The target surface covered by this nanobody is a patch where helix, strand and loop residues meet, with nonpolar side chains lying among charged ones. It belongs to a DUF2000 domain-containing protein from Spirochaetota, and the sequence used may be just one domain of it. Every structure and outcome here came from a prediction model, with no binding measured.

Target sequence: MKIAIIINEVLPCGLVSNTAAVLGISLGKAFPDIVRESVYDSAGNEFVGITCLNIPILSATGEKLKEIAGKVQQDEEIFSIPFIEVAQRCRDYDSYKECLLKMPPEQVAYSGLALVGPDKKVSRYTGALPLVR

Starting nanobody (VHH, 112 residues): EVQLVESGGGLVQAGGSLRLSCVASGINISNHYMAWYRQPPGNERDWVATISAVGTRYADSVKGRFTVSRDNAKNTLYLQMNSLEPEDTATYYCWDLLTDIWGQGTLVTVSS

Predicted starting complex, target first:
Amino acid sequence: MKIAIIINEVLPCGLVSNTAAVLGISLGKAFPDIVRESVYDSAGNEFVGITCLNIPILSATGEKLKEIAGKVQQDEEIFSIPFIEVAQRCRDYDSYKECLLKMPPEQVAYSGLALVGPDKKVSRYTGALPLVR
Amino acid sequence: EVQLVESGGGLVQAGGSLRLSCVASGINISNHYMAWYRQPPGNERDWVATISAVGTRYADSVKGRFTVSRDNAKNTLYLQMNSLEPEDTATYYCWDLLTDIWGQGTLVTVSS
Repeated sequence: MKIAIIINEVLPCGLVSNTAAVLGISLGKAFPDIVRESVYDSAGNEFVGITCLNIPILSATGEKLKEIAGKVQQDEEIFSIPFIEVAQRCRDYDSYKECLLKMPPEQVAYSGLALVGPDKKVSRYTGALPLVR
Repeated sequence: EVQLVESGGGLVQAGGSLRLSCVASGINISNHYMAWYRQPPGNERDWVATISAVGTRYADSVKGRFTVSRDNAKNTLYLQMNSLEPEDTATYYCWDLLTDIWGQGTLVTVSS
């Protein structure tokens, strides 16, 4: 199993960070077993569990993000989580729902996309993409 | 060792019903992203249904007739197949995304 997060190259640093955090939360809900047990230091202090998985944060154009999102939608071995630009601008989730319901598919702009699947399949979609700088 | 073992296949008349089971061992499949696939005789493997922590999805050809479910206490994935048609004749496989492991398959034959 491989996880990758792809972020729109035009986003400023704060929105890159927000996009990665939001996608990470949805990943944790969909795959709760990727979060491991608590760990302890030599004094017995608890550090709450985190994921042990490598999650590369990759960069792509908005056009490339939309292309990948369309391809993975047809690939039932890939689980994907889209994070669209309008979701970042909405005040609350109910506003986001209303905006998206009215939005033609061609107007959907991606801020990011998380992919989960077999290693080879995820690599086919992501292998040419650079890391976010 | 992680294994997936399908069972419940057999011969059934058109319009009939079957329930397939996929018993997992060596892992706990609660909340796993898992799917049923089928391979008709002489054809490629086709996606049938998916279950995850967040919901279920079905191929158009089986919507309303097939139901995927999971019993966490028995560590078992199910496929309930109703209103079976001859075109449903295939070997049925379960698959787990986390391990990328496939079962050995169970044969379903639907006669007219």

Numbering runs sequentially along each chain and follows no antibody scheme. Each mutant was built on the working design, meaning the best sequence up to that point, and compared with it. Initially that was the starting nanobody, which could not be placed on the target with confidence.

The first mutant had glycine in place of Ser30 in CDR1 and phenylalanine in place of Leu97 in CDR3, and it was predicted to bind more weakly. Glycine loosens a backbone and phenylalanine adds aromatic bulk, but neither parent nor mutant had a reliable pose, so contacts could not explain the result.

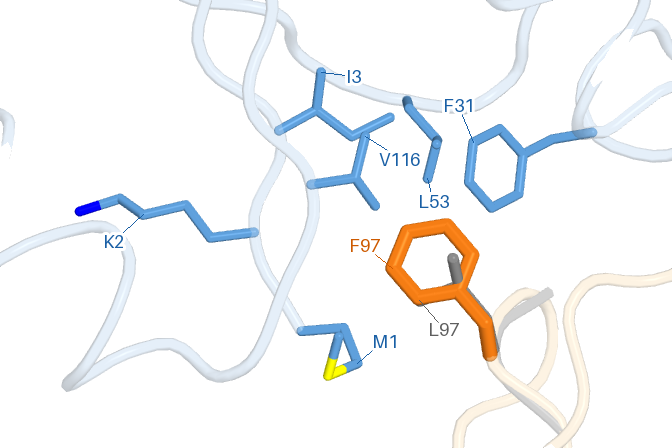
Phenylalanine in place of binder Leu97 near target Met1, Phe31 and Val116, with the old binder laid onto the new pose (old side chain gray, new one orange, target residues blue). The close-ups each come from a single predicted structure, whose polar contacts are dashed; the discussion ignores those that don't recur across predictions.

With alanine in place of Arg57 in CDR2 and tyrosine in place of Leu97, computed binding went down. The binder gave up a positive charge and acquired a polar aromatic ring, while its placement stayed too uncertain to interpret.

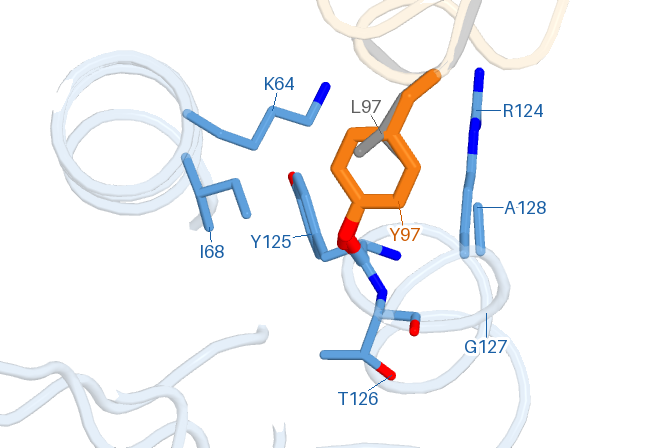
Tyrosine in place of binder Leu97 near target Lys64, Ile68, Arg124 and Tyr125, with the old binder overlaid on the new pose.

Leucine in place of Tyr33 in CDR1, together with serine in place of Asp100 in CDR3, gave a predicted loss. Removing the ring and the negative charge produced no trustworthy interface, and the starting sequence remained the working design.

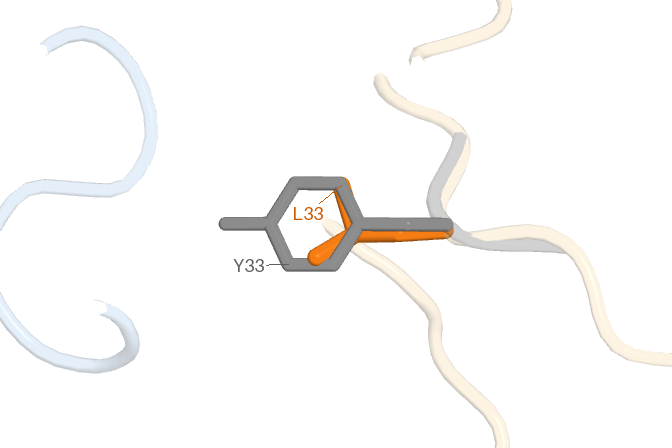
Leucine in place of binder Tyr33, with the old binder overlaid on the new pose and no target residue near enough to draw.

A mutant with glutamine in place of Ser30 and lysine in place of Arg57 was predicted to bind better, and it became the working design. There was now a credible pose, in which binder Lys57 formed a salt bridge with target Glu76 and binder Gln30 just grazed target Asp33. Lysine suits an acidic partner, but arginine is positive too, so charge alone could not account for the gain. The two mutations arrived together, and neither could claim it separately.

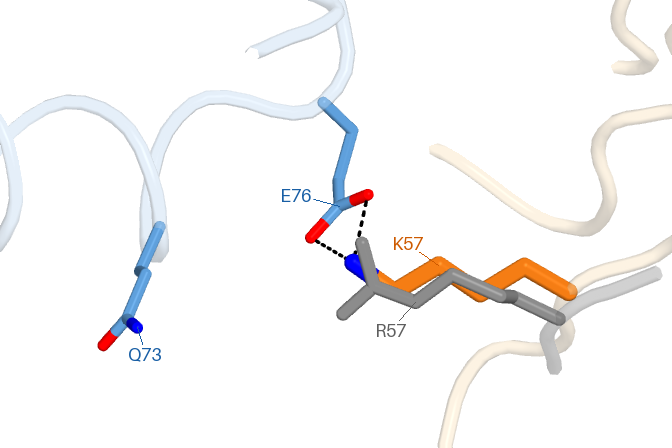
Lysine in place of binder Arg57, with target Gln73 and Glu76.

Serine in place of Tyr33 and lysine in place of Ala53 in CDR2 sent computed binding sharply down. In the working design, the tyrosine had rested against target Phe31 and Phe79, and the alanine against target Ala30 and Pro32. The mutant no longer docked convincingly. Serine was probably too small to cover the phenylalanines, and a long, charged lysine may have fitted poorly where a methyl group had sat.

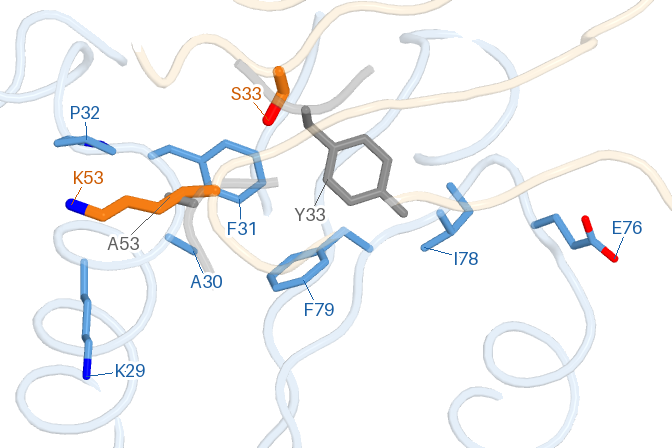
Serine in place of binder Tyr33 and lysine in place of binder Ala53, with target Ala30, Phe31, Pro32 and Phe79.

Tryptophan in place of Tyr33, with nothing else changed, brought a large predicted loss. The pose that had set the tyrosine against target Phe31 and Phe79 gave way to an uncertain one. Being aromatic was evidently not enough, and the larger double ring may have been too bulky for the space.

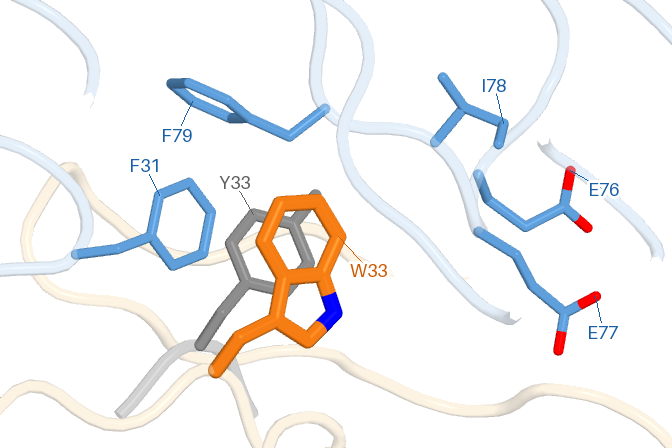
Tryptophan in place of binder Tyr33, with target Phe31, Glu76, Glu77 and Phe79.

With phenylalanine in place of Tyr33 and phenylalanine in place of Leu98 in CDR3, predicted binding was stronger, and both mutations were kept. Each position held the same target partners as before: Phe31 and Phe79 for binder residue 33, and Met1 for binder residue 98. Dropping the hydroxyl may have suited those nonpolar rings, or the new ring at 98 may have covered the methionine better. The unchanged contacts could not distinguish these ideas.

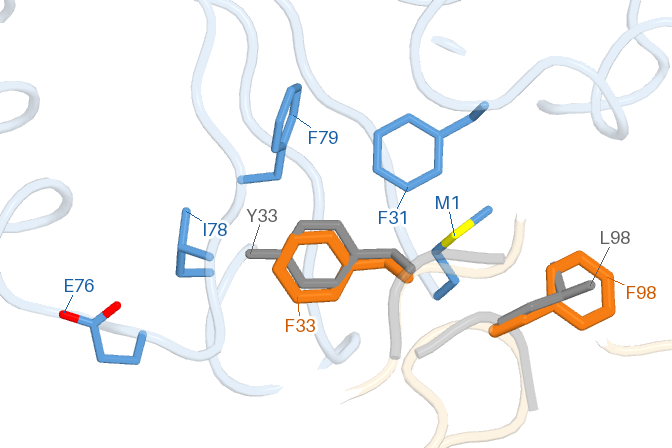
Phenylalanines in place of binder Tyr33 and Leu98, with target Met1, Phe31 and Phe79.

The next mutant, carrying aspartate in place of Asn31 in CDR1 and glutamate in place of Val54 in CDR2, was predicted to bind far worse. The aspartate still lay against target Pro32. The glutamate kept valine's contacts with target Lys29 and Ala30 but lost the one with target Phe79, and the salt bridge from binder Lys57 to target Glu76 also disappeared. A carboxylate is a poor substitute for valine beside an aromatic ring, and the added negative charge may have been unwelcome near the target's acidic residues.

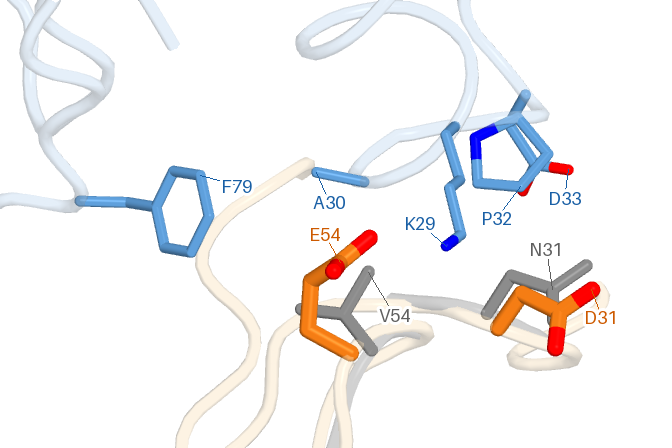
Aspartate in place of binder Asn31 and glutamate in place of binder Val54, with target Lys29, Ala30, Pro32, Asp33 and Phe79.

Proline in place of Phe33 plus glycine in place of Ala53 made predicted binding much weaker. These mutations removed the ring that had met target Phe31 and Phe79 and the methyl group that had met target Ala30 and Pro32, and no dependable pose remained. Both could also have reshaped the loops, since proline restricts the backbone and glycine frees it.

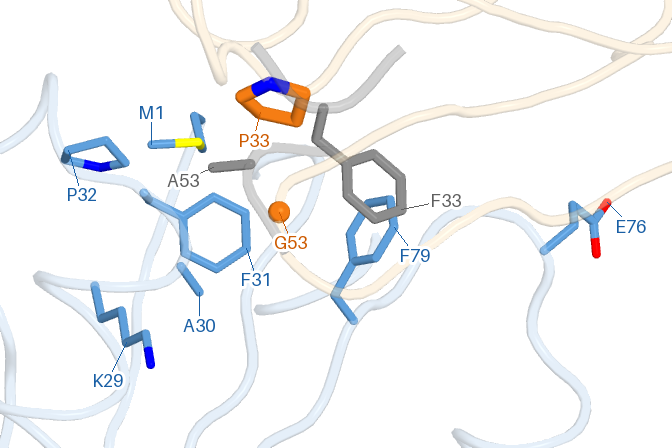
Proline in place of binder Phe33 and glycine in place of binder Ala53, with target Ala30, Phe31, Pro32 and Phe79.

For serine in place of Gln30 with isoleucine in place of Leu97, computed binding fell steeply, and the pose became unreliable. The glutamine had only brushed target Asp33, whereas the leucine had nestled among target Met1, Phe31, Gly117 and Pro118. Isoleucine branches closer to the backbone and may not have fitted there. However, the earlier designs with serine at 30 had also lacked a clear pose, so that reversion could not be dismissed.

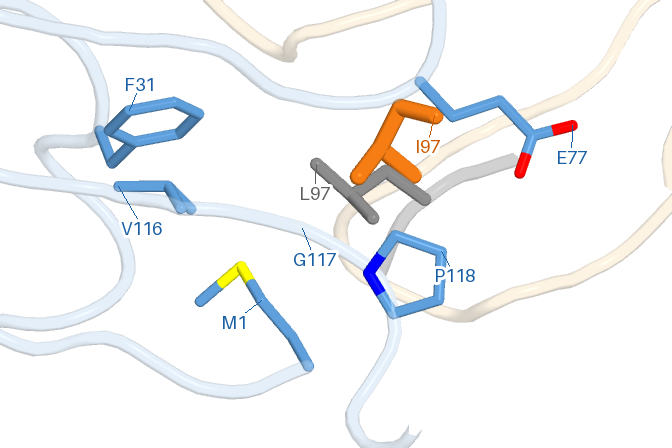
Isoleucine in place of binder Leu97, with target Met1, Phe31, Gly117 and Pro118.

Tyrosine in place of Phe33, combined with asparagine in place of Trp95 in CDR3, produced a large predicted loss. The phenylalanine had contacted target Phe31 and Phe79, and the tryptophan had lain across target Glu77 and Pro118, but the mutant could not be positioned reliably. Tyrosine at 33 had supported a pose before, which made the missing tryptophan surface the likelier cause, although it was not tested alone.

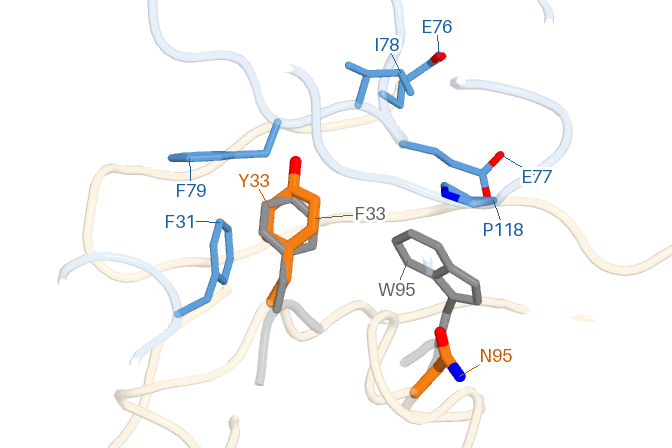
Tyrosine in place of binder Phe33 and asparagine in place of binder Trp95, with target Phe31, Glu77, Phe79 and Pro118.

With glutamate in place of Asp100 as the only mutation, computed binding went up, and this mutant became the working design. The aspartate had scarcely reached target Pro118. Glutamate, longer by one methylene, settled against that proline and hydrogen-bonded to the target backbone at Met1 and Asp119. The extra reach apparently outweighed both the nearby like charge of target Asp119 and the loss of the salt bridge between binder Lys57 and target Glu76.

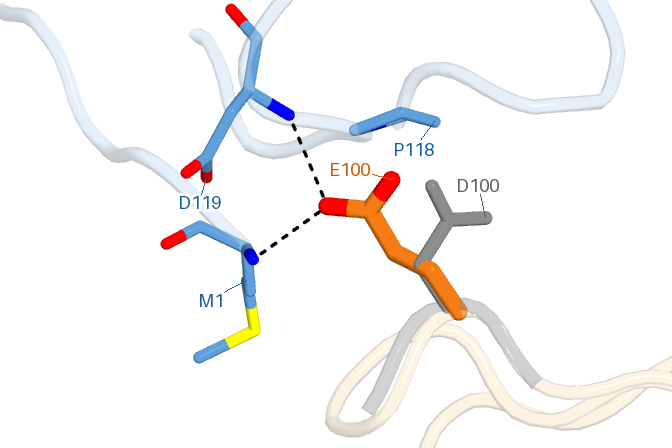
Glutamate in place of binder Asp100, with target Met1, Pro118 and Asp119.

Given isoleucine in place of Asn31 and lysine in place of Glu100, the nanobody was predicted to bind far more weakly, and its placement became uncertain. Lysine might look like a natural partner for target Asp119, but its charged amine cannot accept hydrogen bonds as glutamate can. The isoleucine also replaced a small polar side chain beside target Pro32, so either mutation could have contributed.

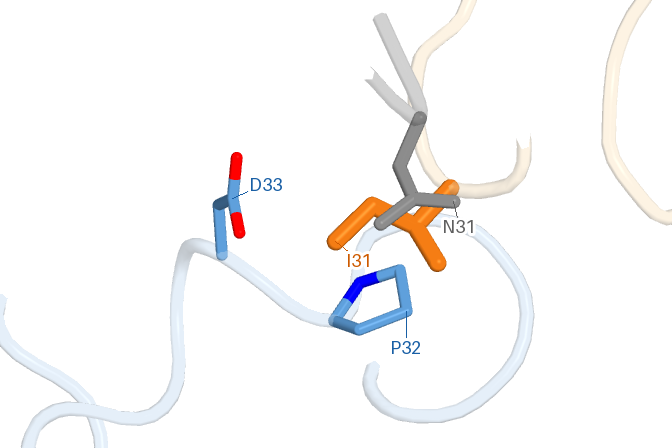
Isoleucine in place of binder Asn31, with target Pro32 and Asp33.

Lysine in place of Gln30 and tyrosine in place of Leu97 left predicted binding much weaker. Lysine could in principle have paired with target Asp33, which the glutamine had grazed, but no credible pose emerged. Tyrosine may have overcrowded the leucine's site among target Met1, Phe31, Gly117 and Pro118, consistent with a need for a particular shape there.

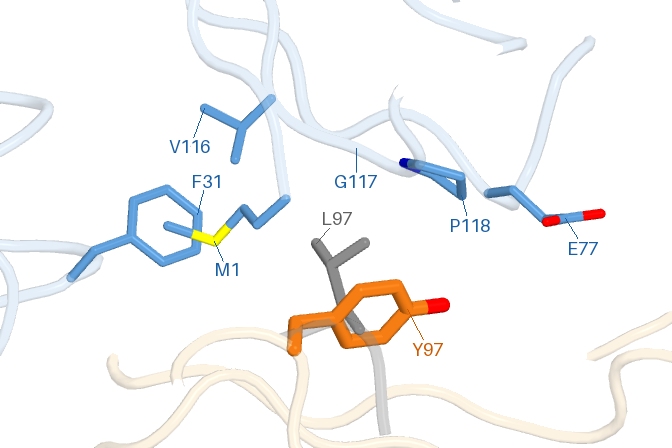
Tyrosine in place of binder Leu97, with target Met1, Phe31, Val116, Gly117 and Pro118.

A mutant with asparagine in place of Phe33 and serine in place of Val54 was predicted to bind far worse. It adopted a different pose, with the asparagine hydrogen-bonded to the backbone of target Glu76 and the serine in marginal contact with that same residue. Those polar contacts seemed a poor exchange for the nonpolar packing the old side chains had made against target Lys29, Ala30, Phe31 and Phe79.

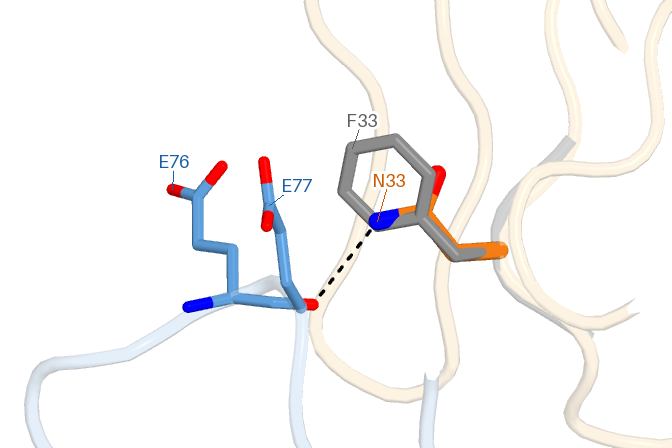
Asparagine in place of binder Phe33 near target Glu76 and Glu77, with the old binder overlaid on the new pose.

Isoleucine in place of Val54 and histidine in place of Phe98 gave a predicted gain, and both were carried forward. The isoleucine kept valine's partners, target Lys29, Ala30 and Phe79, while the histidine reached target Phe31 as well as Met1. Elsewhere, binder Asn31 gained a hydrogen bond to target Asp33, binder Lys57 recovered its salt bridge with target Glu76, and binder Ala53 lost contact with target Ala30. This suggested a small resettling of the interface, which could not be assigned to either mutation alone.

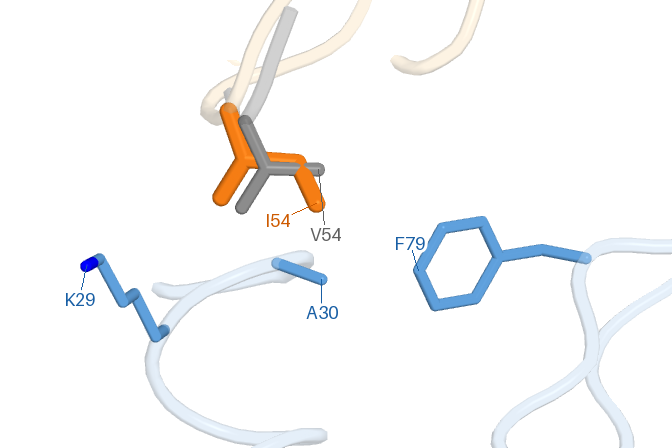
Isoleucine in place of binder Val54, with target Lys29, Ala30 and Phe79.

That mutant was the best design overall, with a confidently modelled interface and far stronger predicted binding than the start. It differed from the starting nanobody by carrying Gln30, Phe33, Ile54, Lys57, His98 and Glu100.

Final sequence: EVQLVESGGGLVQAGGSLRLSCVASGINIQNHFMAWYRQPPGNERDWVATISAIGTKYADSVKGRFTVSRDNAKNTLYLQMNSLEPEDTATYYCWDLHTEIWGQGTLVTVSS

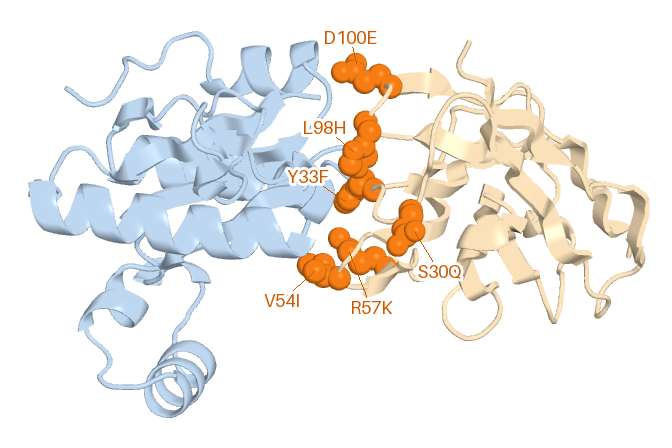
The whole final complex, with the target pale blue, the binder pale orange and the side chains that differ from the start as orange spheres.

The predictions favored a closely fitted nonpolar core over target Met1, Phe31, Phe79 and Pro118. On the binder, that meant phenylalanine at 33, a small residue at 53, a branched hydrophobe at 54, tryptophan at 95, leucine at 97 and a ring such as histidine at 98. Around that core, they favored binder Glu100 reaching the target backbone, binder Asn31 bonding to target Asp33, and binder Lys57 pairing with target Glu76, which framework Trp47 also touched. That salt bridge appeared dispensable, since one predicted gain came despite its loss.

The predictions went against mutants with an oversized or nonaromatic residue at binder position 33, lysine or glycine at 53, a polar or acidic residue at 54, a positive charge at 100, or any tested replacement of Asn31, Trp95 or Leu97. Most of these preferences were inferred from paired mutations. The cleanest evidence favored avoiding tryptophan at 33 and choosing glutamate over aspartate at 100.